User: The target is a DUF4327 domain-containing protein from Nostocales: MIQQVIHPMVKLQRNVQSLVESNIIKPNDRIWKIALLYGDEWQHWKQELLDFGFSTQDPIGDLLAVEKWDDD

The starting nanobody, numbered sequentially along its chain, is: QVQLQESGGGLVQAGGSLRLSCAASAALSSIAAVGWYRQAPGKERAAAAAAYSGGPDYAADSVKGRFTISRDNAKNTVYLQMNSLKPEDTAVYYCAAILWSNLDSIYWGQGTQVTVSS

Computed backbone of the complex, before any changes:
């Protein structure tokens, strides 16, 4: 049995998907719009996004479309 | 860069109202989004309300219907109107902003204390 390990970026995706489903943000909104919802944690998540090649000006839909996160 | 300065905090009885002010050192047209955060004793700082240029506005469930963000462009000031205050609203309140010129960063004010007595 393979134990499931939740990648940190999957946690971000799930939280952002929940915000979309609640109509707080839209998939066509740019990623920077989540910053005020994360507050003090935003610097951490911003750096993770940049490390994976995102810009905060990319659409949120691009973040939500990622199916697999590689650390390499 | 922007400097944000909060004012209007103080002591108020439960059920009362306060209006917090956040004076910005730049024109409000340069601000893409503004938010109000609060940090209760022993807790992490958390978002209470936010307003984006062009909308929509956000409010945490704990303050929905009671807190409203407004602005005065002539004074470069954003307000948080807090009504029907409860003891659990006691916190240091912070203004925060995102500028169009630097969408990657949140600029923080220094905080103002709000104390709601029962």
């Amino acid at each position: 049995m393979i134990q499931q390990v939740i990648h940190p970026m999957v946690k971000l995706q799930r939280n952002v998907q929940s915000l979309v489903e609640s109509n707080i943000i839209k998939p066509n909104d740019r990623i920077w719009k989540i910053a005020l919802l994360y507050g003090d944690e935003w610097q951490h998540w911003k750096q993770e996004l940049l490390d994976f090649g995102f810009s905060t000006q990319d659409p949120i839909g691009d973040l939500l479309a990622v199916e697999k996160w590689d650390d390499d | 860069q922007v400097q944000l300065q909060e004012s209007g905090g103080g002591l108020v009885q439960a059920g009362g109202s306060l209006r917090l002010s956040c004076a910005a050192s730049a024109a409000l047209s340069s601000i893409a989004a503004v938010g109000w955060y609060r940090q209760a004793p022993g807790k992490e700082r958390a978002a209470a309300a936010a307003a984006y240029s062009g909308g929509p506005d956000y409010a945490a469930d704990s303050v929905k219907g009671r807190f409203t963000i407004s602005r005065d462009n002539a004074k470069n000031t954003v307000y948080l109107q807090m009504n029907s205050l409860k003891p659990e609203d006691t916190a240091v309140y912070y203004c925060a902003a995102i500028l169009w010129s630097n969408l990657d960063s949140i600029y923080w004010g220094q905080g103002t204390q709000v104390t709601v007595s029962s």

Model: All structures and binding outcomes here are computed predictions, not assay measurements.

User: With I98M+S105N in CDR3, does the binder hold the target as well as before?

Model: Yes, it is predicted to hold better. Met98 keeps isoleucine's contacts with target Trp32 and Leu36 and also reaches Ala35. Asn105 hydrogen-bonds to target Gln43 and Lys46, which serine only grazed, although binder Asp104 loses its backbone bond to Lys46. Either change could be responsible, and this mutant becomes the parent.

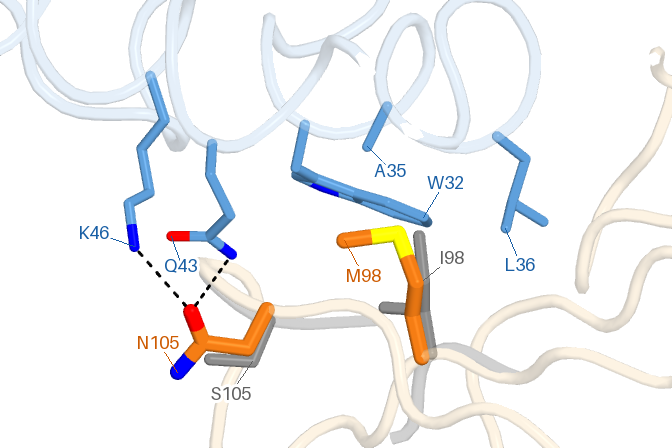
I98M+S105N by target Trp32, Ala35, Leu36, Gln43 and Lys46, with old side chains gray, new ones orange and target residues blue. In every panel, a dashed line is a polar contact in that particular model; a bond that most other predictions lack is treated as absent in the text.

User: Is G35H+Y58I, in CDR1 and CDR2, likely to harm binding?

Model: Yes, severe harm is predicted, with no reliable bound arrangement. In the parent, Gly35 brushes target Leu36, while Tyr58 rests against target Ile24 and Leu37. Histidine may be too bulky, or isoleucine a poor substitute for the ring.

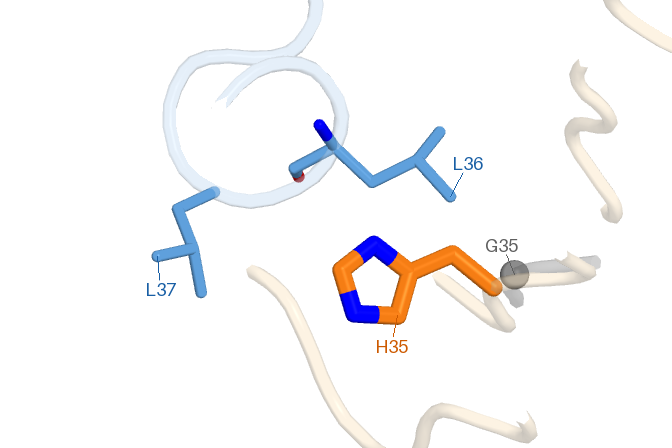
G35H with target Leu36 and Leu37.

User: Gain, loss or no change from G55I+A96I?

Model: A large predicted loss. Ile55 in CDR2 only skims the target, while Ile96 in CDR3 presses on target Leu36, which alanine hardly touched. Binder Tyr37 gains backbone bonds, but CDR3 loses hydrogen bonds to target Trp42 and Lys46. The added bulk may shift how the binder sits.

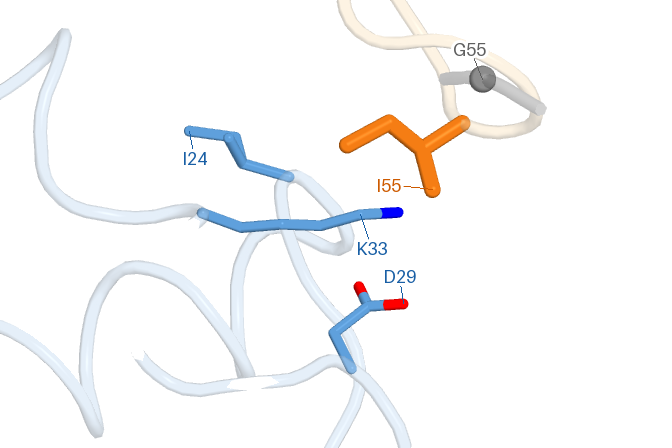
G55I with target Ile24, Asp29 and Lys33.

User: Does L103F+D104A in CDR3 weaken the interaction?

Model: Yes, drastically in the prediction, which finds no convincing complex. The parent's Leu103 lies against target Trp32 and Gln57, and its Asp104 touches target Lys46 and hydrogen-bonds to Thr56 and Trp42. Either replacement could be to blame.

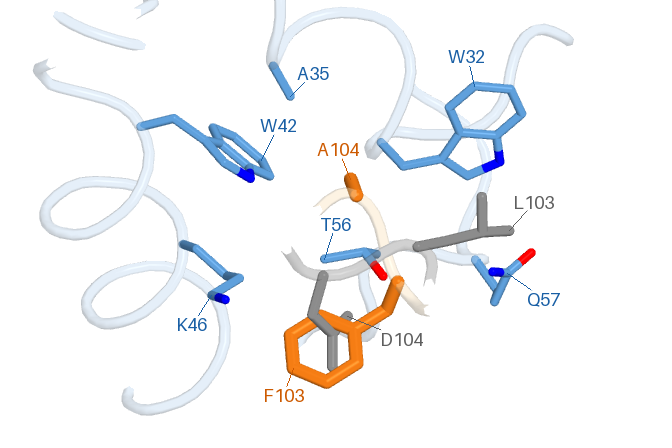
L103F+D104A with target Trp32, Lys46, Thr56 and Gln57.

User: Is L103Y+D104H a tighter or looser binder than the parent?

Model: Far looser, by prediction, again without a dependable binding position. Both mutants put a ring at binder position 103, which may not fit beside target Trp32, but both also remove Asp104.

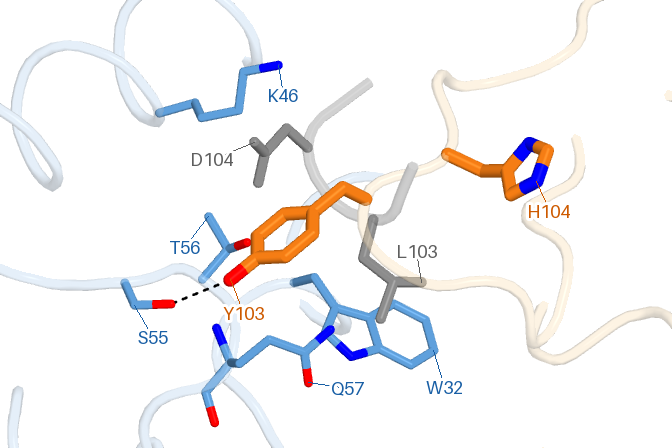
L103Y+D104H with target Trp32, Lys46, Thr56 and Gln57.

User: Does Y52F in CDR2 hold on as well as the parent?

Model: No, its predicted hold is weaker. Binder Tyr52 packs against target Trp32 and Lys33 and hydrogen-bonds to the Lys33 backbone. Phenylalanine, lacking the hydroxyl, touches Lys33 and Leu37 but loses both that bond and Trp32, which probably explains the cost.

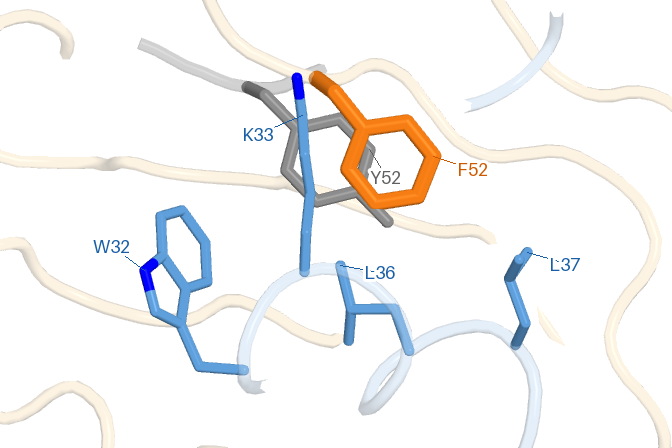
Y52F with target Trp32, Lys33 and Leu37.

User: Is I106P in CDR3 likely to be harmful?

Model: Yes, it is predicted to hurt. Binder Ile106 nestles among target Ala35, Leu36, Gly39 and Trp42, whereas proline only grazes Leu36 and Trp42. This patch seems to need a hydrophobic side chain with more reach.

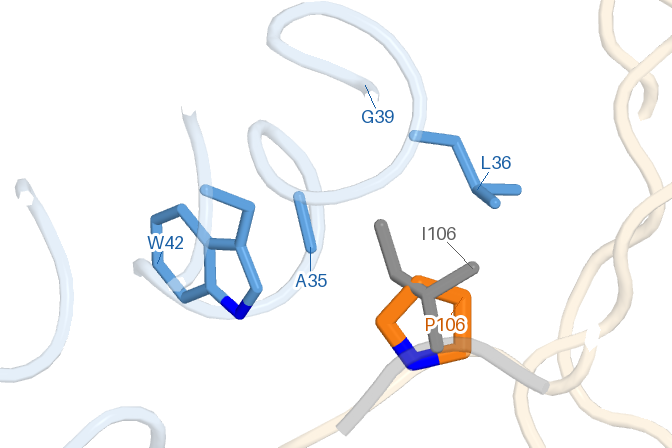
I106P with target Ala35, Leu36, Gly39 and Trp42.

User: Gain, loss or no change from Y52A?

Model: A predicted loss. Binder Ala52 still touches target Lys33 but, like phenylalanine, gives up the backbone bond and Trp32, suggesting again that these contacts matter.

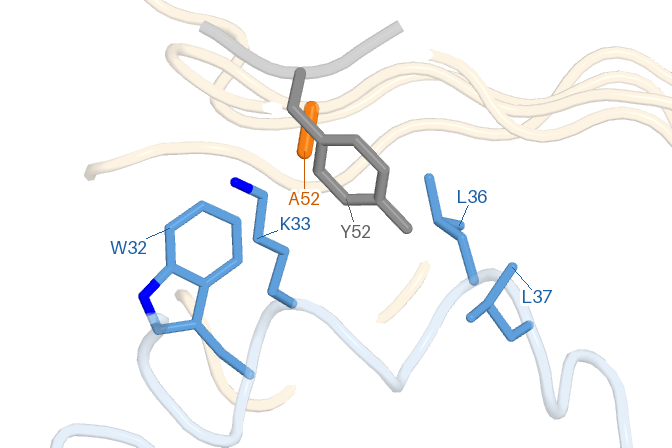
Y52A with target Trp32 and Lys33.

User: Does Y52W+D104F weaken the interaction?

Model: No, the modelled interaction tightens. Binder Trp52, whose ring NH can donate a hydrogen bond, keeps tyrosine's contacts and adds target Leu37. Binder Phe104 gives up aspartate's bond to target Thr56 but packs against Lys46 and Leu50, its backbone bonding to Trp42 and Lys46. The backbone of binder Leu103 now bonds to Thr56. Broader nonpolar contact at either site could explain the gain, and both changes join the parent.

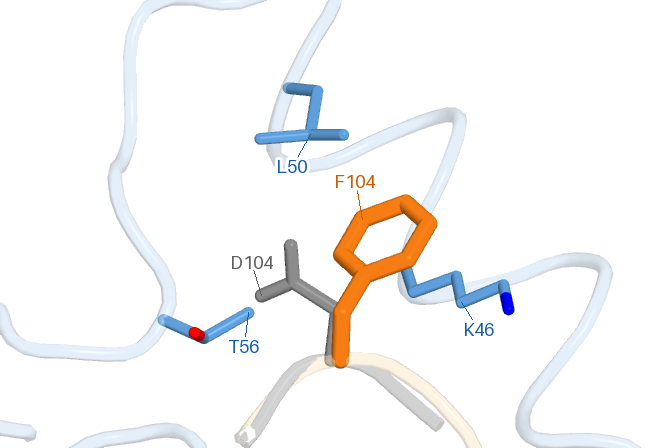
D104F with target Lys46, Leu50 and Thr56.

User: Is L103I tighter or looser?

Model: Looser, in the prediction. Binder Ile103 keeps target Trp32 but loses Gln57 and the backbone bond to Thr56. The two side chains are equal in size, so shape probably matters here.

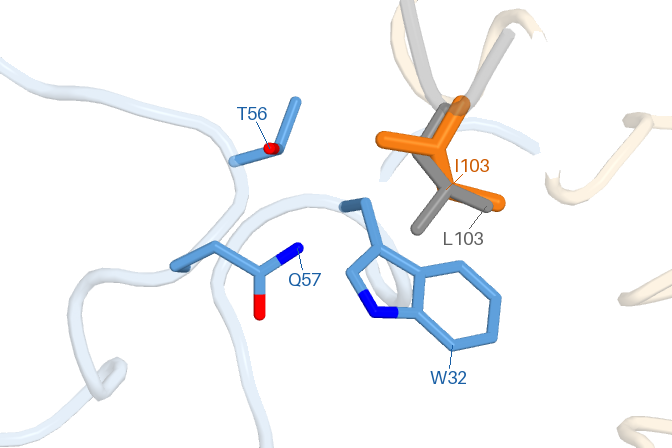
L103I with target Trp32, Thr56 and Gln57.

User: Does G35P+G55L hold on as well as the parent?

Model: No, predicted binding is far worse, and no trustworthy complex emerges. These binder glycines only brush target Leu36 and Lys33, respectively, so lost contacts explain little. They may provide room or backbone flexibility.

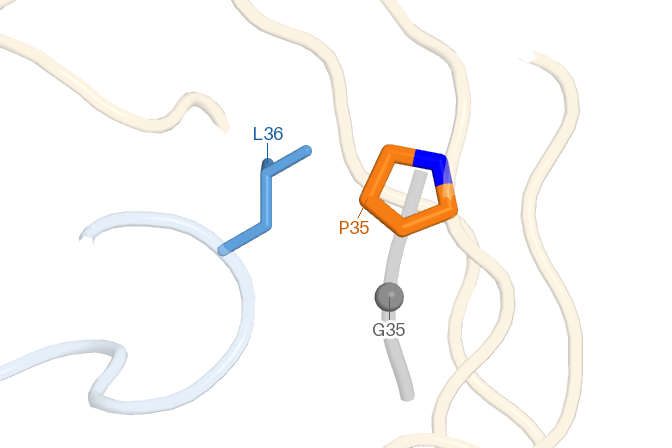
G35P with target Leu36.

User: Is L103K+N105H likely to be harmful?

Model: Yes, very harmful according to the prediction. Binder Lys103 retains target Trp32 but loses Gln57 and Thr56. Binder His105 merely grazes target Gln43 and lacks asparagine's bond to Lys46. Both losses may contribute.

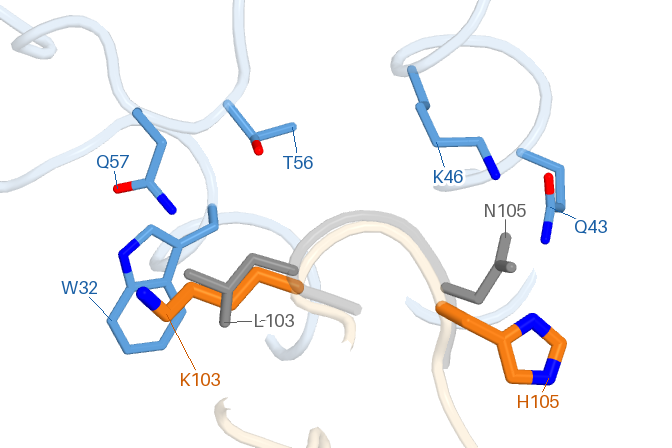
L103K+N105H with target Trp32, Gln43, Lys46, Thr56 and Gln57.

User: Gain, loss or no change from W52L+F104G?

Model: A computed loss. Binder Leu52 touches target Lys33 and Leu37 but loses Trp32 and the Lys33 bond, although binder Ser53 now bonds to Lys33. Binder Gly104 keeps a backbone bond to target Trp42 but has no side chain to cover Lys46 and Leu50. Reduced packing at both sites is a plausible cause.

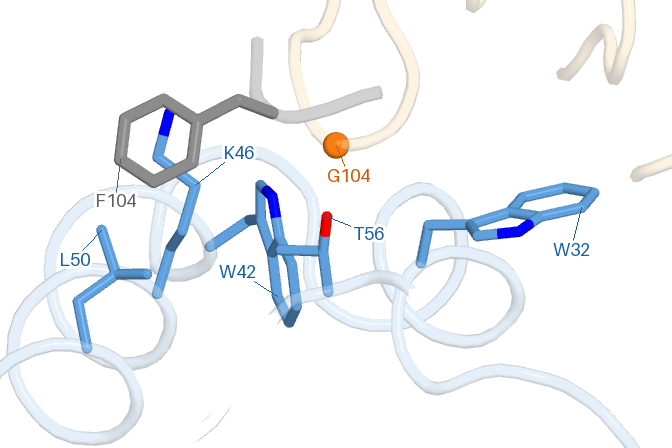
F104G with target Trp42, Lys46 and Leu50.

User: Does N102D in CDR3 weaken the interaction?

Model: No, it is predicted to tighten, and Asp102 is carried into the parent. Neither asparagine nor aspartate touches the target consistently, so the contacts don't explain the improvement.

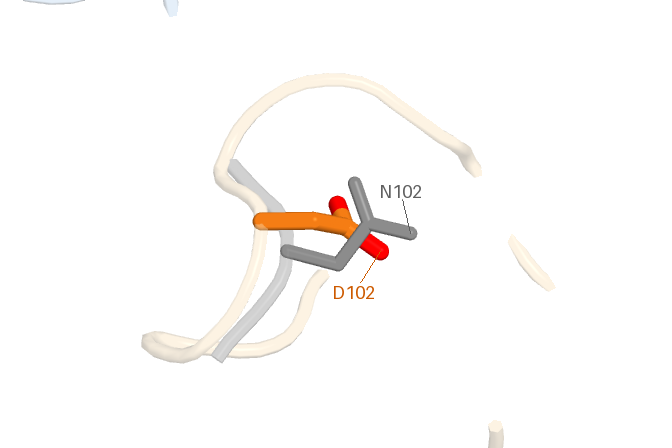
N102D, with no target residue near enough to draw.

User: Is L103V+F104D tighter or looser?

Model: Much looser, as modelled. Of leucine's partners on the target, Val103 keeps only Trp32. Binder Asp104 hydrogen-bonds to target Thr56 and Lys46 but loses Leu50. The polar bonds apparently cannot make up for the lost packing.

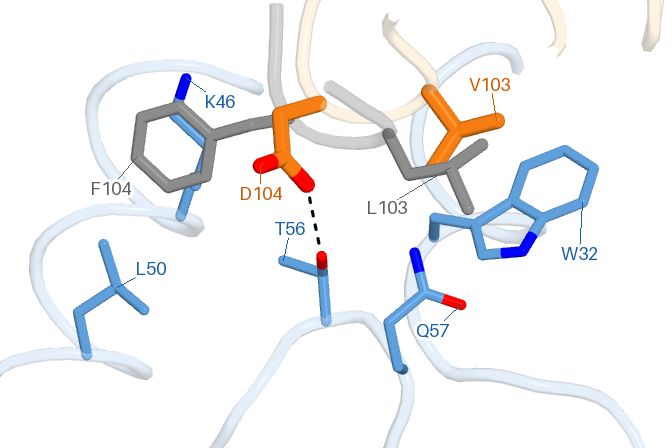
L103V+F104D with target Trp32, Lys46, Leu50, Thr56 and Gln57.

User: Does Y58F hold on as well as the parent?

Model: Yes, about as well in the prediction. Phenylalanine rests on target Ile24 and Leu37 just as tyrosine does, so the hydroxyl seems dispensable. The parent keeps Tyr58.

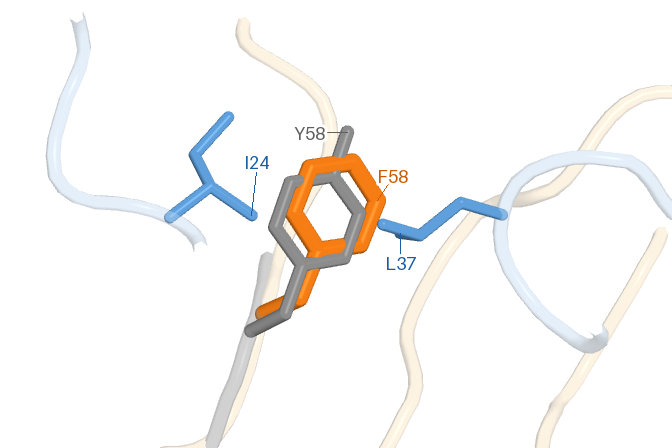
Y58F with target Ile24 and Leu37.

User: Is A32Y+W52Q likely to be harmful?

Model: Yes, a large loss is expected. Binder Tyr32 in CDR1 keeps alanine's contact with target Trp32 and adds Gln57 and a bond to Thr56. However, binder Trp100 and Leu103 lose Trp32, and Leu103 also loses Gln57, suggesting that tyrosine displaces CDR3. Binder Gln52 bonds to target Trp32 but abandons Lys33 and Leu37, which may also hurt.

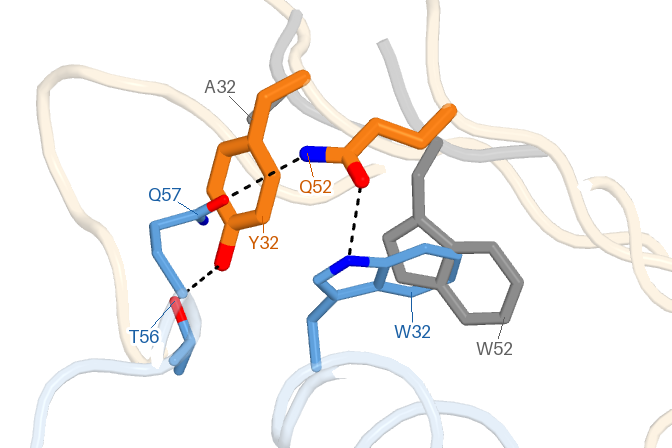
A32Y+W52Q with target Trp32, Thr56 and Gln57, the old binder laid onto the new pose.

User: Gain, loss or no change from M98I+L103M?

Model: A predicted loss. Binder Ile98 no longer reaches target Ala35. Binder Met103 touches target Trp32 and Thr56 but loses Gln57 and the backbone bond. Either could account for the decline.

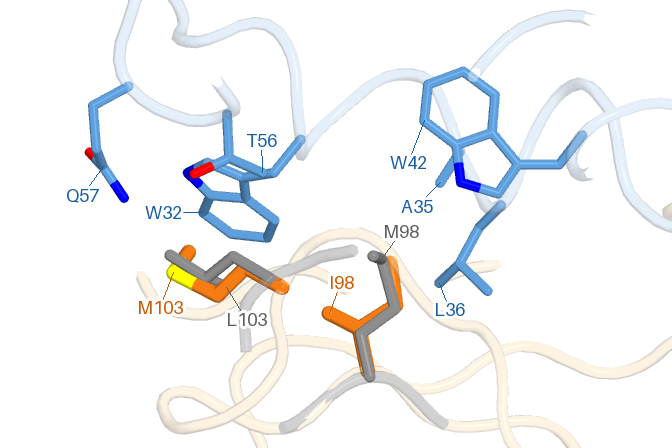
M98I+L103M with target Trp32, Ala35, Thr56 and Gln57.

User: Does G55Y+I106F weaken the interaction?

Model: Yes, greatly, in the prediction. Binder Tyr55 makes no lasting target contact. Binder Phe106 keeps target Ala35, Leu36 and Gly39 but loses Trp42, and binder Met98 loses Leu36. The ring at 106 may fit poorly, though every mutant replacing binder Gly55 also fares badly.

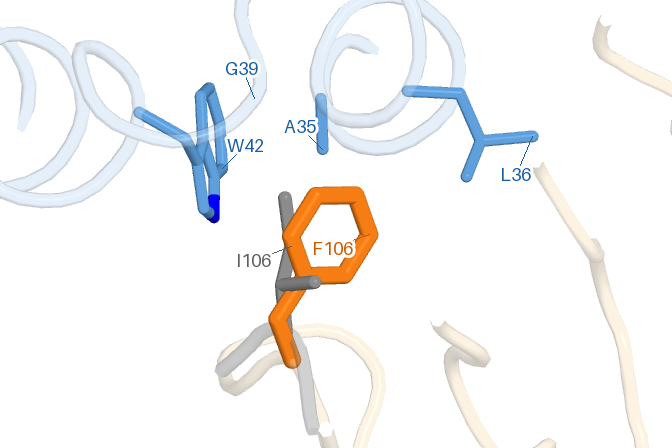
I106F with target Ala35, Leu36, Gly39 and Trp42.

User: Which design comes out best?

Model: The one carrying Y52W+I98M+N102D+S105N+D104F, predicted with a confident interface to bind far better than the start: QVQLQESGGGLVQAGGSLRLSCAASAALSSIAAVGWYRQAPGKERAAAAAAWSGGPDYAADSVKGRFTISRDNAKNTVYLQMNSLKPEDTAVYYCAAMLWSDLFNIYWGQGTQVTVSS

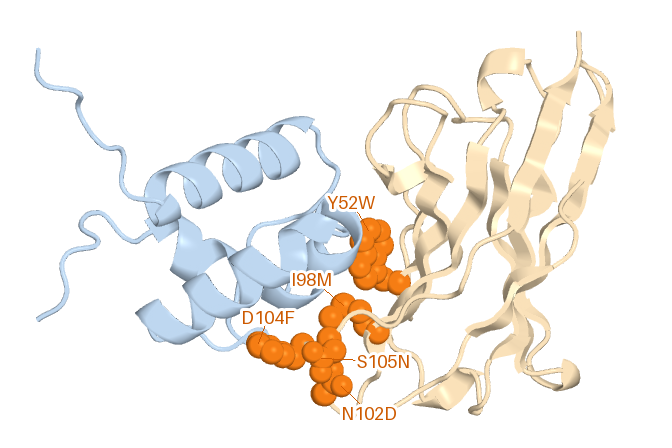
The final complex, with the target pale blue, the binder pale orange and side chains that differ from the start as orange spheres.

User: What does this target want from a binder?

Model: The predictions favor hydrophobic cover over the target helix bearing Trp32, Ala35 and Leu36, supplied by binder Met98, Trp100, Leu103 and Ile106. Binder position 52 does best with a ring that can also hydrogen-bond to the backbone of target Lys33, while either tyrosine or phenylalanine serves at 58, against target Ile24 and Leu37.

In CDR3, they favor leucine at 103, reaching target Gln57 and bonding to Thr56, phenylalanine at 104 over target Lys46 and Leu50, and asparagine at 105 bonding to Lys46. The gains at 52, 98, 104 and 105 come in pairs, so their individual shares are unknown, while Asp102 helps without steady contact. In the framework, binder Tyr37 bonds to the backbone of target Leu36 and binder Arg45 forms a salt bridge with target Asp40, though neither is varied.

The predictions disfavor replacing binder Leu103 or Ile106, or losing the hydrogen-bonding ring at 52. Enlarging binder Ala32, Gly35, Gly55 or Ala96 also looks risky, although each is changed only alongside another position.